The target was the P-loop containing nucleoside triphosphate hydrolase domain-containing protein from Strongyloides, possibly a single domain of it.

Target sequence: MCIPPRRITMKEYQPFCEDKYNINPFHYNDFQMNYEIIKNIYKFRKTYIPSADTYKIYYSLNEENKHDIRITGIHDFEMFISYFPLILDTVTKSSFSGVKSMRPKIVFLCNTSDDAINIYTMITNFANGLNIKVALSNHTQKMKTNFDNMKLPFMILVTTVKNFEYHLSKNVLYLTDCSYFVMINLSTWKKDFAYPVLVALMISSGWSPKNQCSVIATSEEFSYTSQDIFNYFSYKNYYDINI

Starting minibinder sequence: MKKKLDLEEFTIELLVKVAKMMYEDAKEQEKILKEIRQLIKDNPGVAGPALEIALEQMKQYYEENKNNPNPKIRKSAKLAYELIKKAVEEFKKR

Here is the predicted structure of the unmutated complex.
């Protein structure tokens, strides 16, 4: 951790971006997304025009600018759809057909099993018809079942902080292919977990936070506690976006 | 095949070993402590500072949670702190 990340303002990061999104609304097709993903966006949003905040998120997460992001807003489907379609599009274009066990391309990390089930439901509802394989690991299932699910090929892992650490410590999960690490509902997280230990396990398992992996943190607010927790996982400069 | 580690690399290796000890019995913990002793011997210049960083992090976790109403959290916080202190004792024995 030689160079701490800092918050990027939109003016500091990309001044043309602020001018353009305020004046010229864009189409989801401007991100060159897979047509089937755009159809599913329309199915739920009933429009092809992203909001200005969605455009900022999509710009921040493209291949060339792969920053970290803090997203502030109500934890609902509209927040989910502001980032998920792009990260899904990105990972499906990067050789999905050779899907591996134990090596997710996207990890959703939740503080509670309820949040994990909620996110898992949002993913499966959005990705209906897209043949996307998602593994869920939470405390409502036996640990053997969680392990067995991760031995099958999957692209997306949805799990809790405790289960995630356990799987990493037992060498049944690797992060060498992880392009997006999503921290869900950070306002509910507490300093009752040894996050430095978890981060060390993640790095030892091939996590690449400085280069390959973007951290996306969602929260209804970013208190001092939420920011302190985010700082354990963010190794790049980050946007702060309110929805 | 042990390469010399910089401060960050050593600290990561140390915390990984602490994490693994938290999920193991006393026999396996002792094996991992021997691995920590060897890591210290292979990296004498960075071991002290790295142990100070890890100790402070685990101490903070413990102090914030020693009175947590959830007994599982109290136990986890105490265990993590005790394990990092054992690693510090391995450094003092070198």
């Amino acid at each position: 951790m030689c160079i701490p990340p800092r918050r990027i303002t939109m003016k500091e990061y990309q001044p043309f971006c602020e001018d353009k999104y305020n004046i010229n609304p864009f189409h989801y097709n401007d991100f060159q997304m897979n047509y089937e993903i755009i159809k599913n966006i329309y199915k739920f949003r009933k429009t092809y025009i992203p909001s200005a905040d969605t455009y900022k998120i999509y710009y921040s997460l493209n291949e060339e600018n792969k920053h970290d992001i803090r997203i502030t807003g109500i934890h609902d489907f509209e927040m989910f759809i502001s980032y998920f379609p792009l990260i899904l599009d990105t990972v499906t274009k990067s050789s999905f057909s050779g899907v591996k066990s134990m090596r997710p391309k996207i990890v959703f990390l939740c503080n509670t099993s309820d949040d994990a089930i909620n996110i898992y439901t949002m993913i499966t509802n959005f990705a209906n018809g897209l043949n996307i394989k998602v593994a869920l690991s939470n405390h409502t299932q036996k640990m053997k079942t969680n392990f067995d699910n991760m031995k099958l090929p999957f692209m997306i892992l949805v799990t809790t902080v405790k289960n995630f650490e356990y799987h990493l410590s037992k060498n049944v999960l690797y992060l060498t292919d992880c392009s997006y690490f999503v921290m869900i509902n950070l306002s509910t997280w507490k300093k009752d977990f040894a996050y430095p230990v978890l981060v060390a396990l993640m790095i030892s398992s091939g996590w690449s936070p400085k280069n390959q992996c973007s951290v996306i943190a969602t929260s209804e607010e970013f208190s001092y506690t939420s920011q302190d927790i985010f700082n354990y996982f963010s190794y790049k400069n980050y946007y702060d976006i309110n929805i | 095949m042990k390469k010399k580690l910089d401060l960050e690399e050593f600290t990561i290796e140390l915390l990984v070993k602490v994490a693994k000890m938290m999920y193991e019995d006393a026999k396996e913990q002792e094996k991992i402590l021997k691995e920590i002793r060897q890591l210290i011997k292979d990296n004498p210049g960075v071991a002290g500072p790295a142990l100070e960083i890890a100790l402070e992090q685990m101490k903070q976790y413990y102090e914030e949670n020693k009175n947590n109403p959830n007994p599982k959290i109290r136990k986890s916080a105490k265990l993590a702190y005790e394990l990092i202190k054992k690693a510090v004792e391995e450094f003092k024995k070198r």

All structures and outcomes described here were computed, and no affinity was measured.

The first variant combined M21A, Q57L and S76Q in the starting binder. Q57, in helix 3, lay against target P196, while M21 in helix 1 and S76 in helix 4 had no stable target contact. The predicted effect was positive, and this variant became the template. L57 still rested on P196, and the other two positions remained out of contact. No single substitution could be credited.

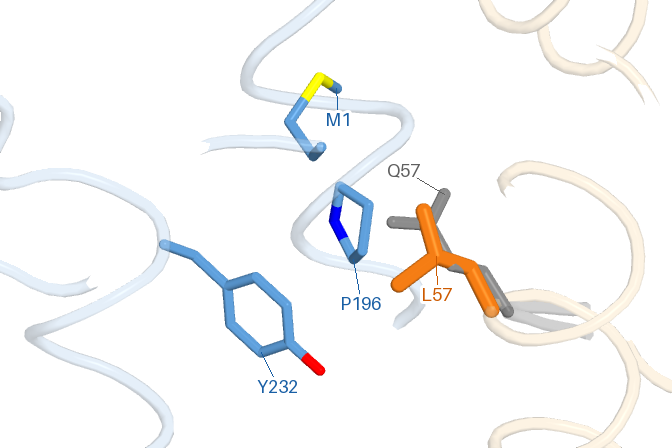
Q57L with target M1, P196 and Y232; close-ups show the old side chain in gray, the new one in orange and target residues in blue. Dashes in these pictures mark polar contacts in a single prediction; the text goes by what most predictions agree on, which may be fewer bonds.

E64D shortened an acidic side chain in binder helix 3 that only grazed target K191. Its predicted effect was positive, so it was carried forward. D64 kept the negative charge and the same marginal contact, leaving the gain unexplained.

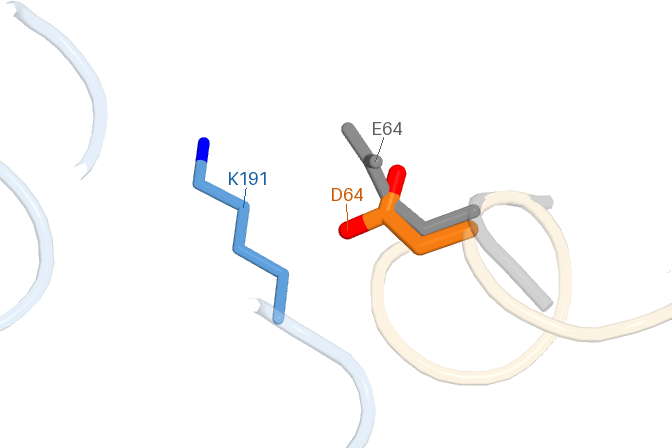
E64D beside target K191.

E13Q removed a charge from a helix 1 position with no persistent target contact. The predicted effect was strongly negative, and the template was retained. Q13 made no lasting contact either, but neighboring binder I12 lost its packing against target I203. The glutamate may have helped position the helix indirectly.

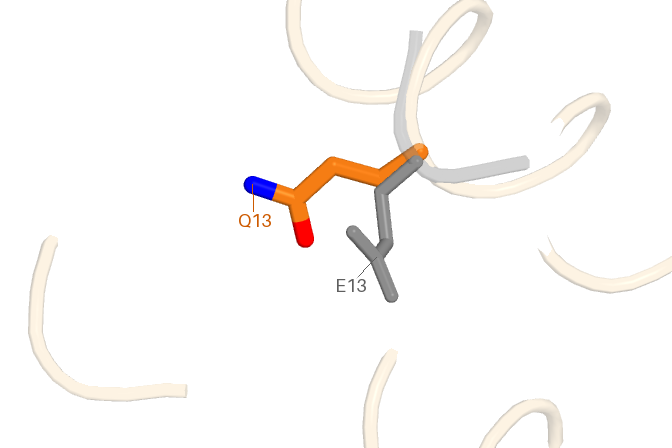
E13Q, with no target residue near enough to be drawn.

K27E reversed the charge of a helix 2 residue that did not regularly touch the target. It was rejected for a large negative predicted effect. The binder could no longer be placed with confidence. No direct contact accounted for this, although altered electrostatics could have contributed.

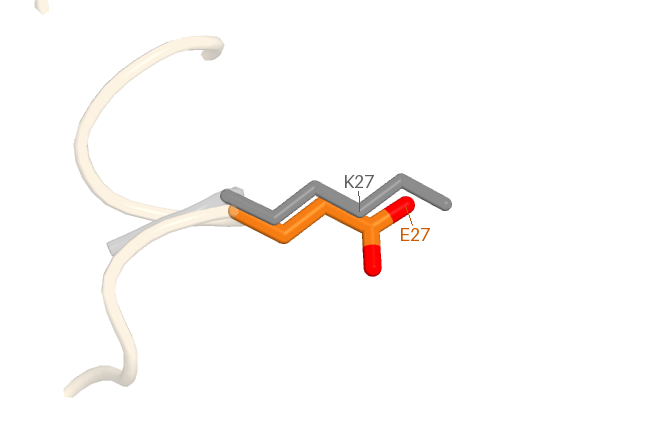
K27E overlaid on the template's pose, with no target residue within drawing range.

L15A truncated a helix 1 leucine that packed against target A200. The predicted effect was sharply negative, and the leucine stayed. The model found no reliable binding arrangement, suggesting that a methyl group was too small to cover this nonpolar part of the target helix.

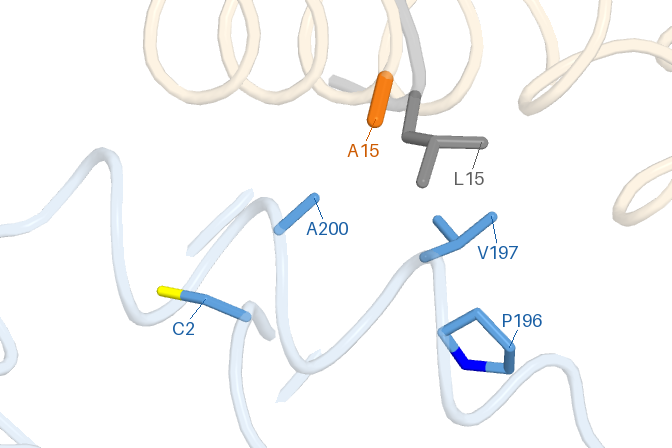
L15A with target C2, P196, V197 and A200.

Y61L, D64Q and K72I were tested together. In binder helix 3, Y61 lay on target loop residues F193 and A194 and D64 brushed target K191, while K72 in helix 4 had no consistent contact. Together they had a strongly negative predicted effect and were discarded. The complex became uncertain. Losing the aromatic ring over the loop was a plausible cause, but could not be separated from the two charge changes.

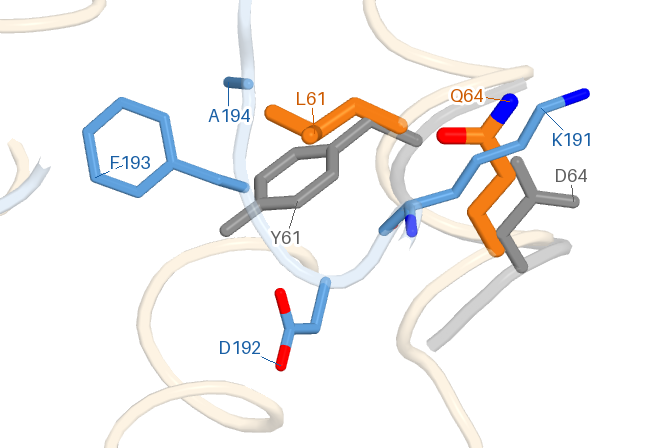
Y61L and D64Q overlaid on the template's pose, with target K191, D192, F193 and A194.

A19G removed a helix 1 methyl group that rested on target L201. Here the predicted effect was positive, giving a new template. G19 only skimmed target S169, V197 and L201, but binder L15, V18 and K20 gained packing with target P196, V197 and S169, respectively. Glycine usually costs helix stability, but here it probably let the helix settle closer to the target.

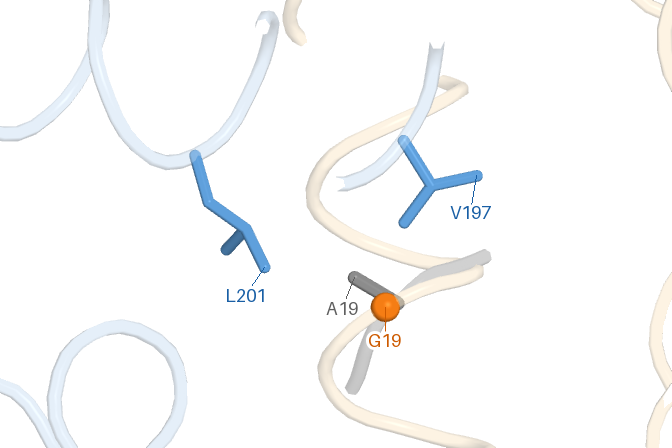
A19G with target V197 and L201.

V16A trimmed a helix 1 valine seated against target A200 and L201. The predicted effect was markedly negative, and the template stood. A16 had no stable contact, and the binder shifted. Binder V18 left target V197, binder I73 left target D192, and binder N65 lost its hydrogen bond to the target K191 backbone. The branched side chain apparently helped anchor the whole pose.

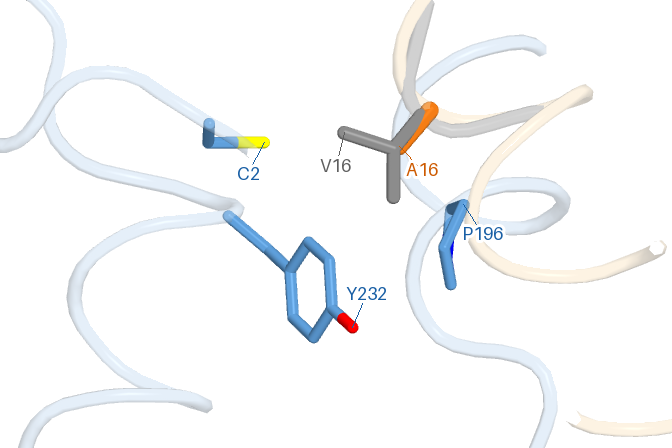
V16A with the old binder overlaid on the new pose, showing target C2, P196 and Y232.

L15A was then tested in the template containing G19, where binder L15 reached target P196, V197 and A200. The predicted effect was again strongly negative, and it was not adopted. No dependable pose emerged, so the packing gained with G19 evidently could not replace the leucine's bulk.

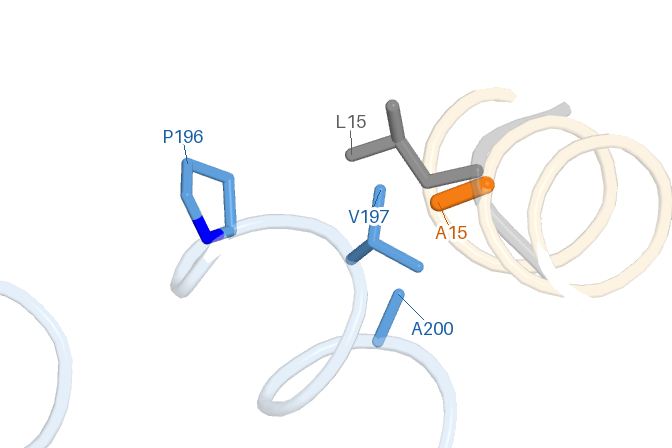
L15A overlaid on the template's pose, with target P196, V197 and A200.

L57Q restored the original helix 3 glutamine in place of a leucine lying against target P196. A positive predicted effect made this variant the template. Q57 still packed against P196, and binder Y23 gained a backbone hydrogen bond with target K170. A neutral polar tip may suit this position better than leucine. The earlier triple variant had thus probably owed its gain to M21A, S76Q or both.

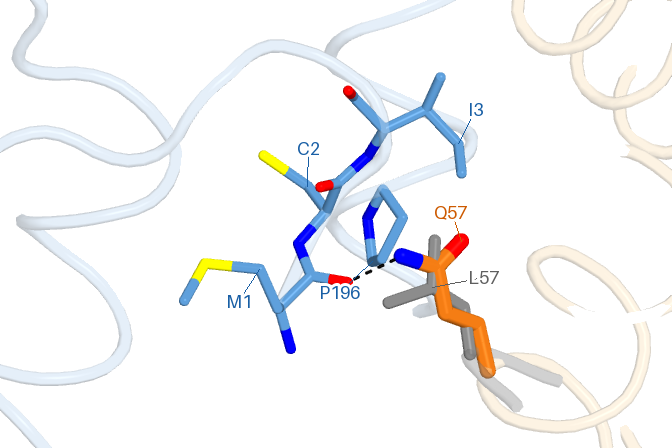
L57Q with target M1, C2, I3 and P196.

L15Q put an amide in place of the binder leucine covering target P196, V197 and A200. The predicted effect was large and negative, so the template was kept. The binder had no well-defined placement. Glutamine is close to leucine in size, which suggested that this patch needed hydrophobicity as well as bulk.

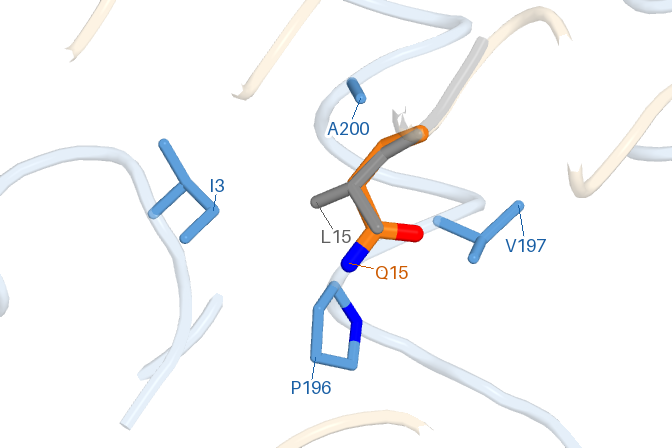
L15Q overlaid on the template's pose, with target I3, P196, V197 and A200.

V16P introduced proline where the binder's valine met target A200 and L201. This variant was dropped after a strongly negative predicted effect. No trustworthy complex was obtained. Proline lacks the backbone hydrogen needed for helical bonding and may have distorted helix 1 while also removing the valine's fit.

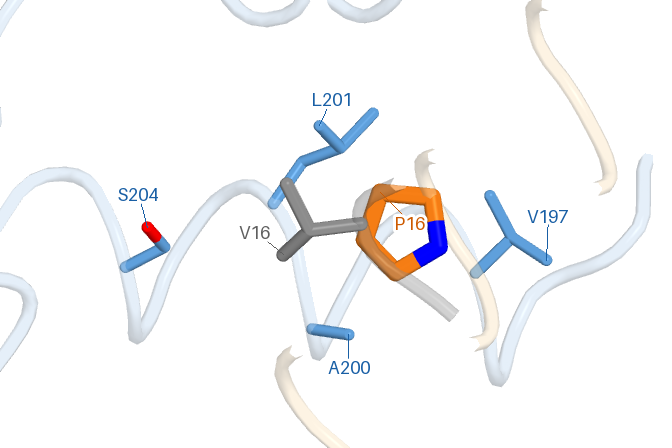
V16P overlaid on the template's pose, with target V197, A200, L201 and S204.

Another variant combined I12Q, L15F and I53W. Binder I12 contacted target A200 and I203, binder L15 covered target P196, V197 and A200, and I53 in helix 3 had no regular contact. The predicted effect was negative, and none was carried forward. Q12 kept both partners, F15 lost A200, and W53 reached P196. Binder Y23 and Q76 gained hydrogen bonds to target K162. However, binder V18 and Q57 lost their packing, and binder Y61 lost a hydrogen bond to the target D192 backbone. The larger rings may have crowded the P196 region, although individual effects were not resolved.

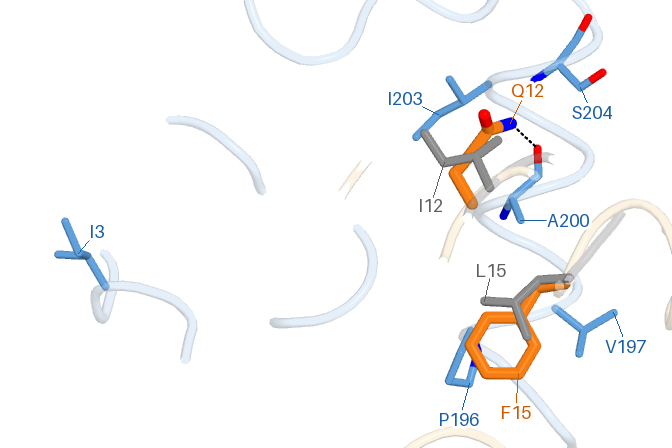
L15F and I12Q with target I3, P196, V197, A200, I203 and S204.

Q57K placed a positive charge on the binder residue adjoining target P196. Its predicted effect was strongly negative, and glutamine was retained. K57 still touched P196, but the pose moved, breaking the contact of binder V18 with target V197 and the hydrogen bond from binder Y61 to the target D192 backbone. Since leucine and glutamine had both been accommodated, lysine's charge or length was the likely difficulty.

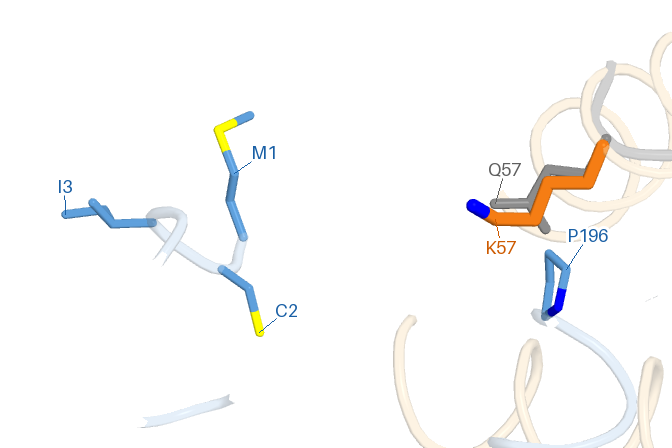
Q57K with target M1, C2, I3 and P196.

G19L added a branched side chain where binder helix 1 lightly touched target S169, V197 and L201. The predicted effect was heavily negative, leaving the template unchanged. The model could not settle on a pose. Given that glycine had also outperformed alanine, there was probably too little room for leucine.

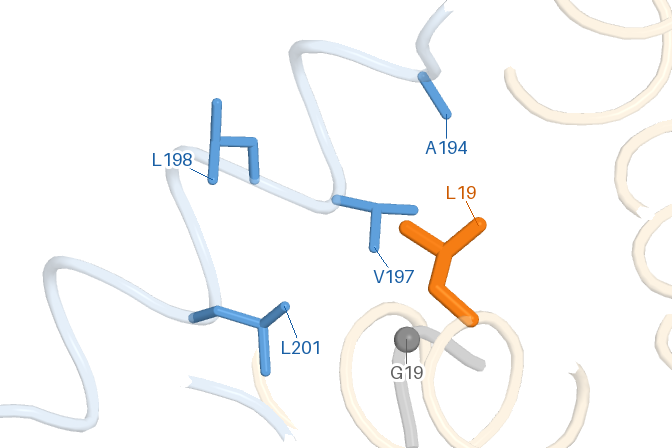
G19L overlaid on the template's pose, with target A194, V197, L198 and L201.

V16K replaced the binder valine facing target A200 and L201 with a long, charged residue. A large negative predicted effect ruled it out. The binding mode became uncertain, plausibly because lysine fitted poorly against this nonpolar surface. With the alanine and proline results, this pointed to a need for valine-like packing on a regular helix.

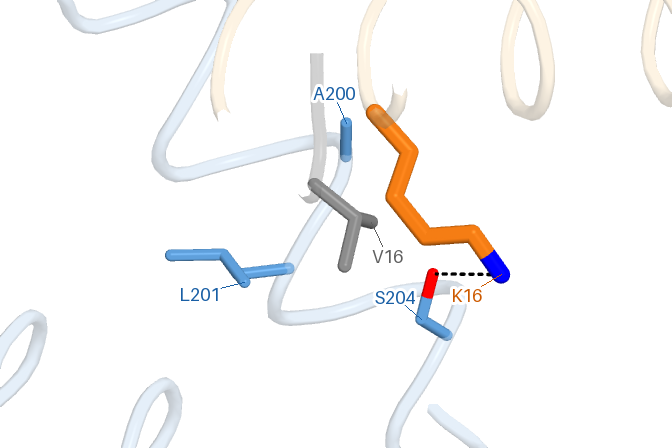
V16K with target A200, L201 and S204.

Y61D replaced the binder tyrosine that lay across target D192, F193 and A194 and hydrogen-bonded to the D192 backbone. The predicted effect was negative, and tyrosine was kept. D61 touched only A194, bonding to its backbone. Binder N65 switched its hydrogen bond from the target K191 backbone to that of D192, and binder Y23 gained a bond to target K162, while binder V18 and I73 lost their packing. The new polar contacts apparently did not compensate for the ring, and a carboxylate near D192 may also have been unfavorable.

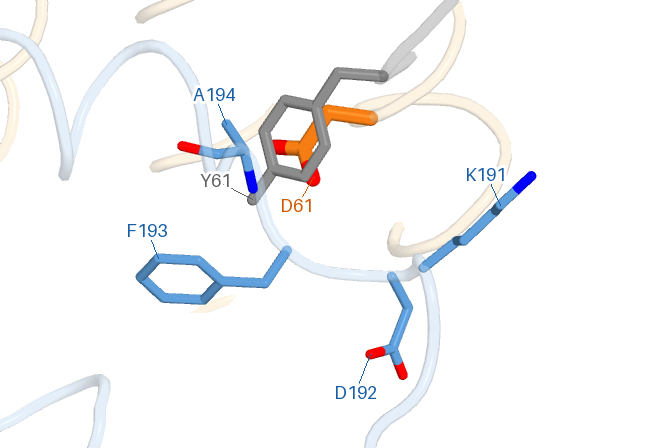
Y61D with target K191, D192, F193 and A194.

V18A, Y23H and Q57G were introduced together. Binder V18 contacted target V197, and binder Q57 contacted target P196. Y23, in binder helix 1, packed against target E165, Y166 and S169, hydrogen-bonded to E165 and made a backbone hydrogen bond with target K170. The combined predicted effect was strongly negative, and the template was retained. A18 and G57 had no lasting contacts, and H23 merely brushed E165. The pose shifted, costing the salt bridge between binder E24 and target K170, along with the packing of binder L15 on target V197 and binder Y61 on target D192. Shrinking three contact residues probably removed too much support, but their separate contributions were unknown.

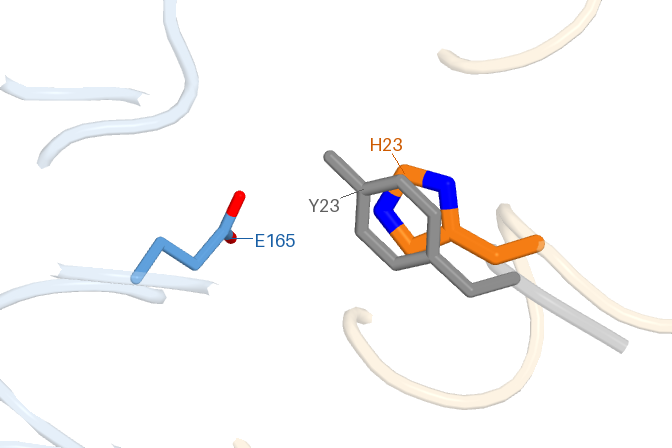
Y23H with the old binder overlaid on the new pose, showing target E165.

The best design overall was the template produced by L57Q, which differed from the start by A19G, M21A, E64D and S76Q. Its interface was modelled with confidence, and the net predicted effect was strongly positive.

Final sequence: MKKKLDLEEFTIELLVKVGKAMYEDAKEQEKILKEIRQLIKDNPGVAGPALEIALEQMKQYYEDNKNNPNPKIRKQAKLAYELIKKAVEEFKKR

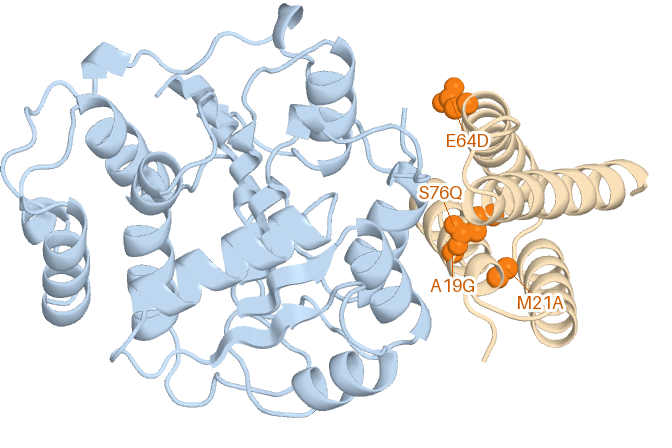
The final complex, with the target in pale blue, the binder in pale orange and side chains that differ from the start as orange spheres.

Overall, the predictions favored close, nonpolar packing of binder helix 1 against target P196, V197, A200 and L201, with leucine at binder position 15, valine at 16 and glycine at 19. Binder I12, V18 and M58 extended this surface, and neutral glutamine was preferred at 57, beside target P196. On one flank, binder Y61 covered the target loop from D192 to A194, supported by hydrogen bonds from binder N65 and N68 and, nearby, aspartate at 64. On the other, binder Y23 engaged target E165, Y166 and S169, and binder E24 paired with target K170, although neither binder residue was tested alone. The predictions disfavored small or polar residues at binder position 15, alanine, proline or lysine at 16, bulk at 19, lysine at 57 and loss of the ring at 61. They also favored keeping binder E13 and K27, even though neither made stable contact with the target.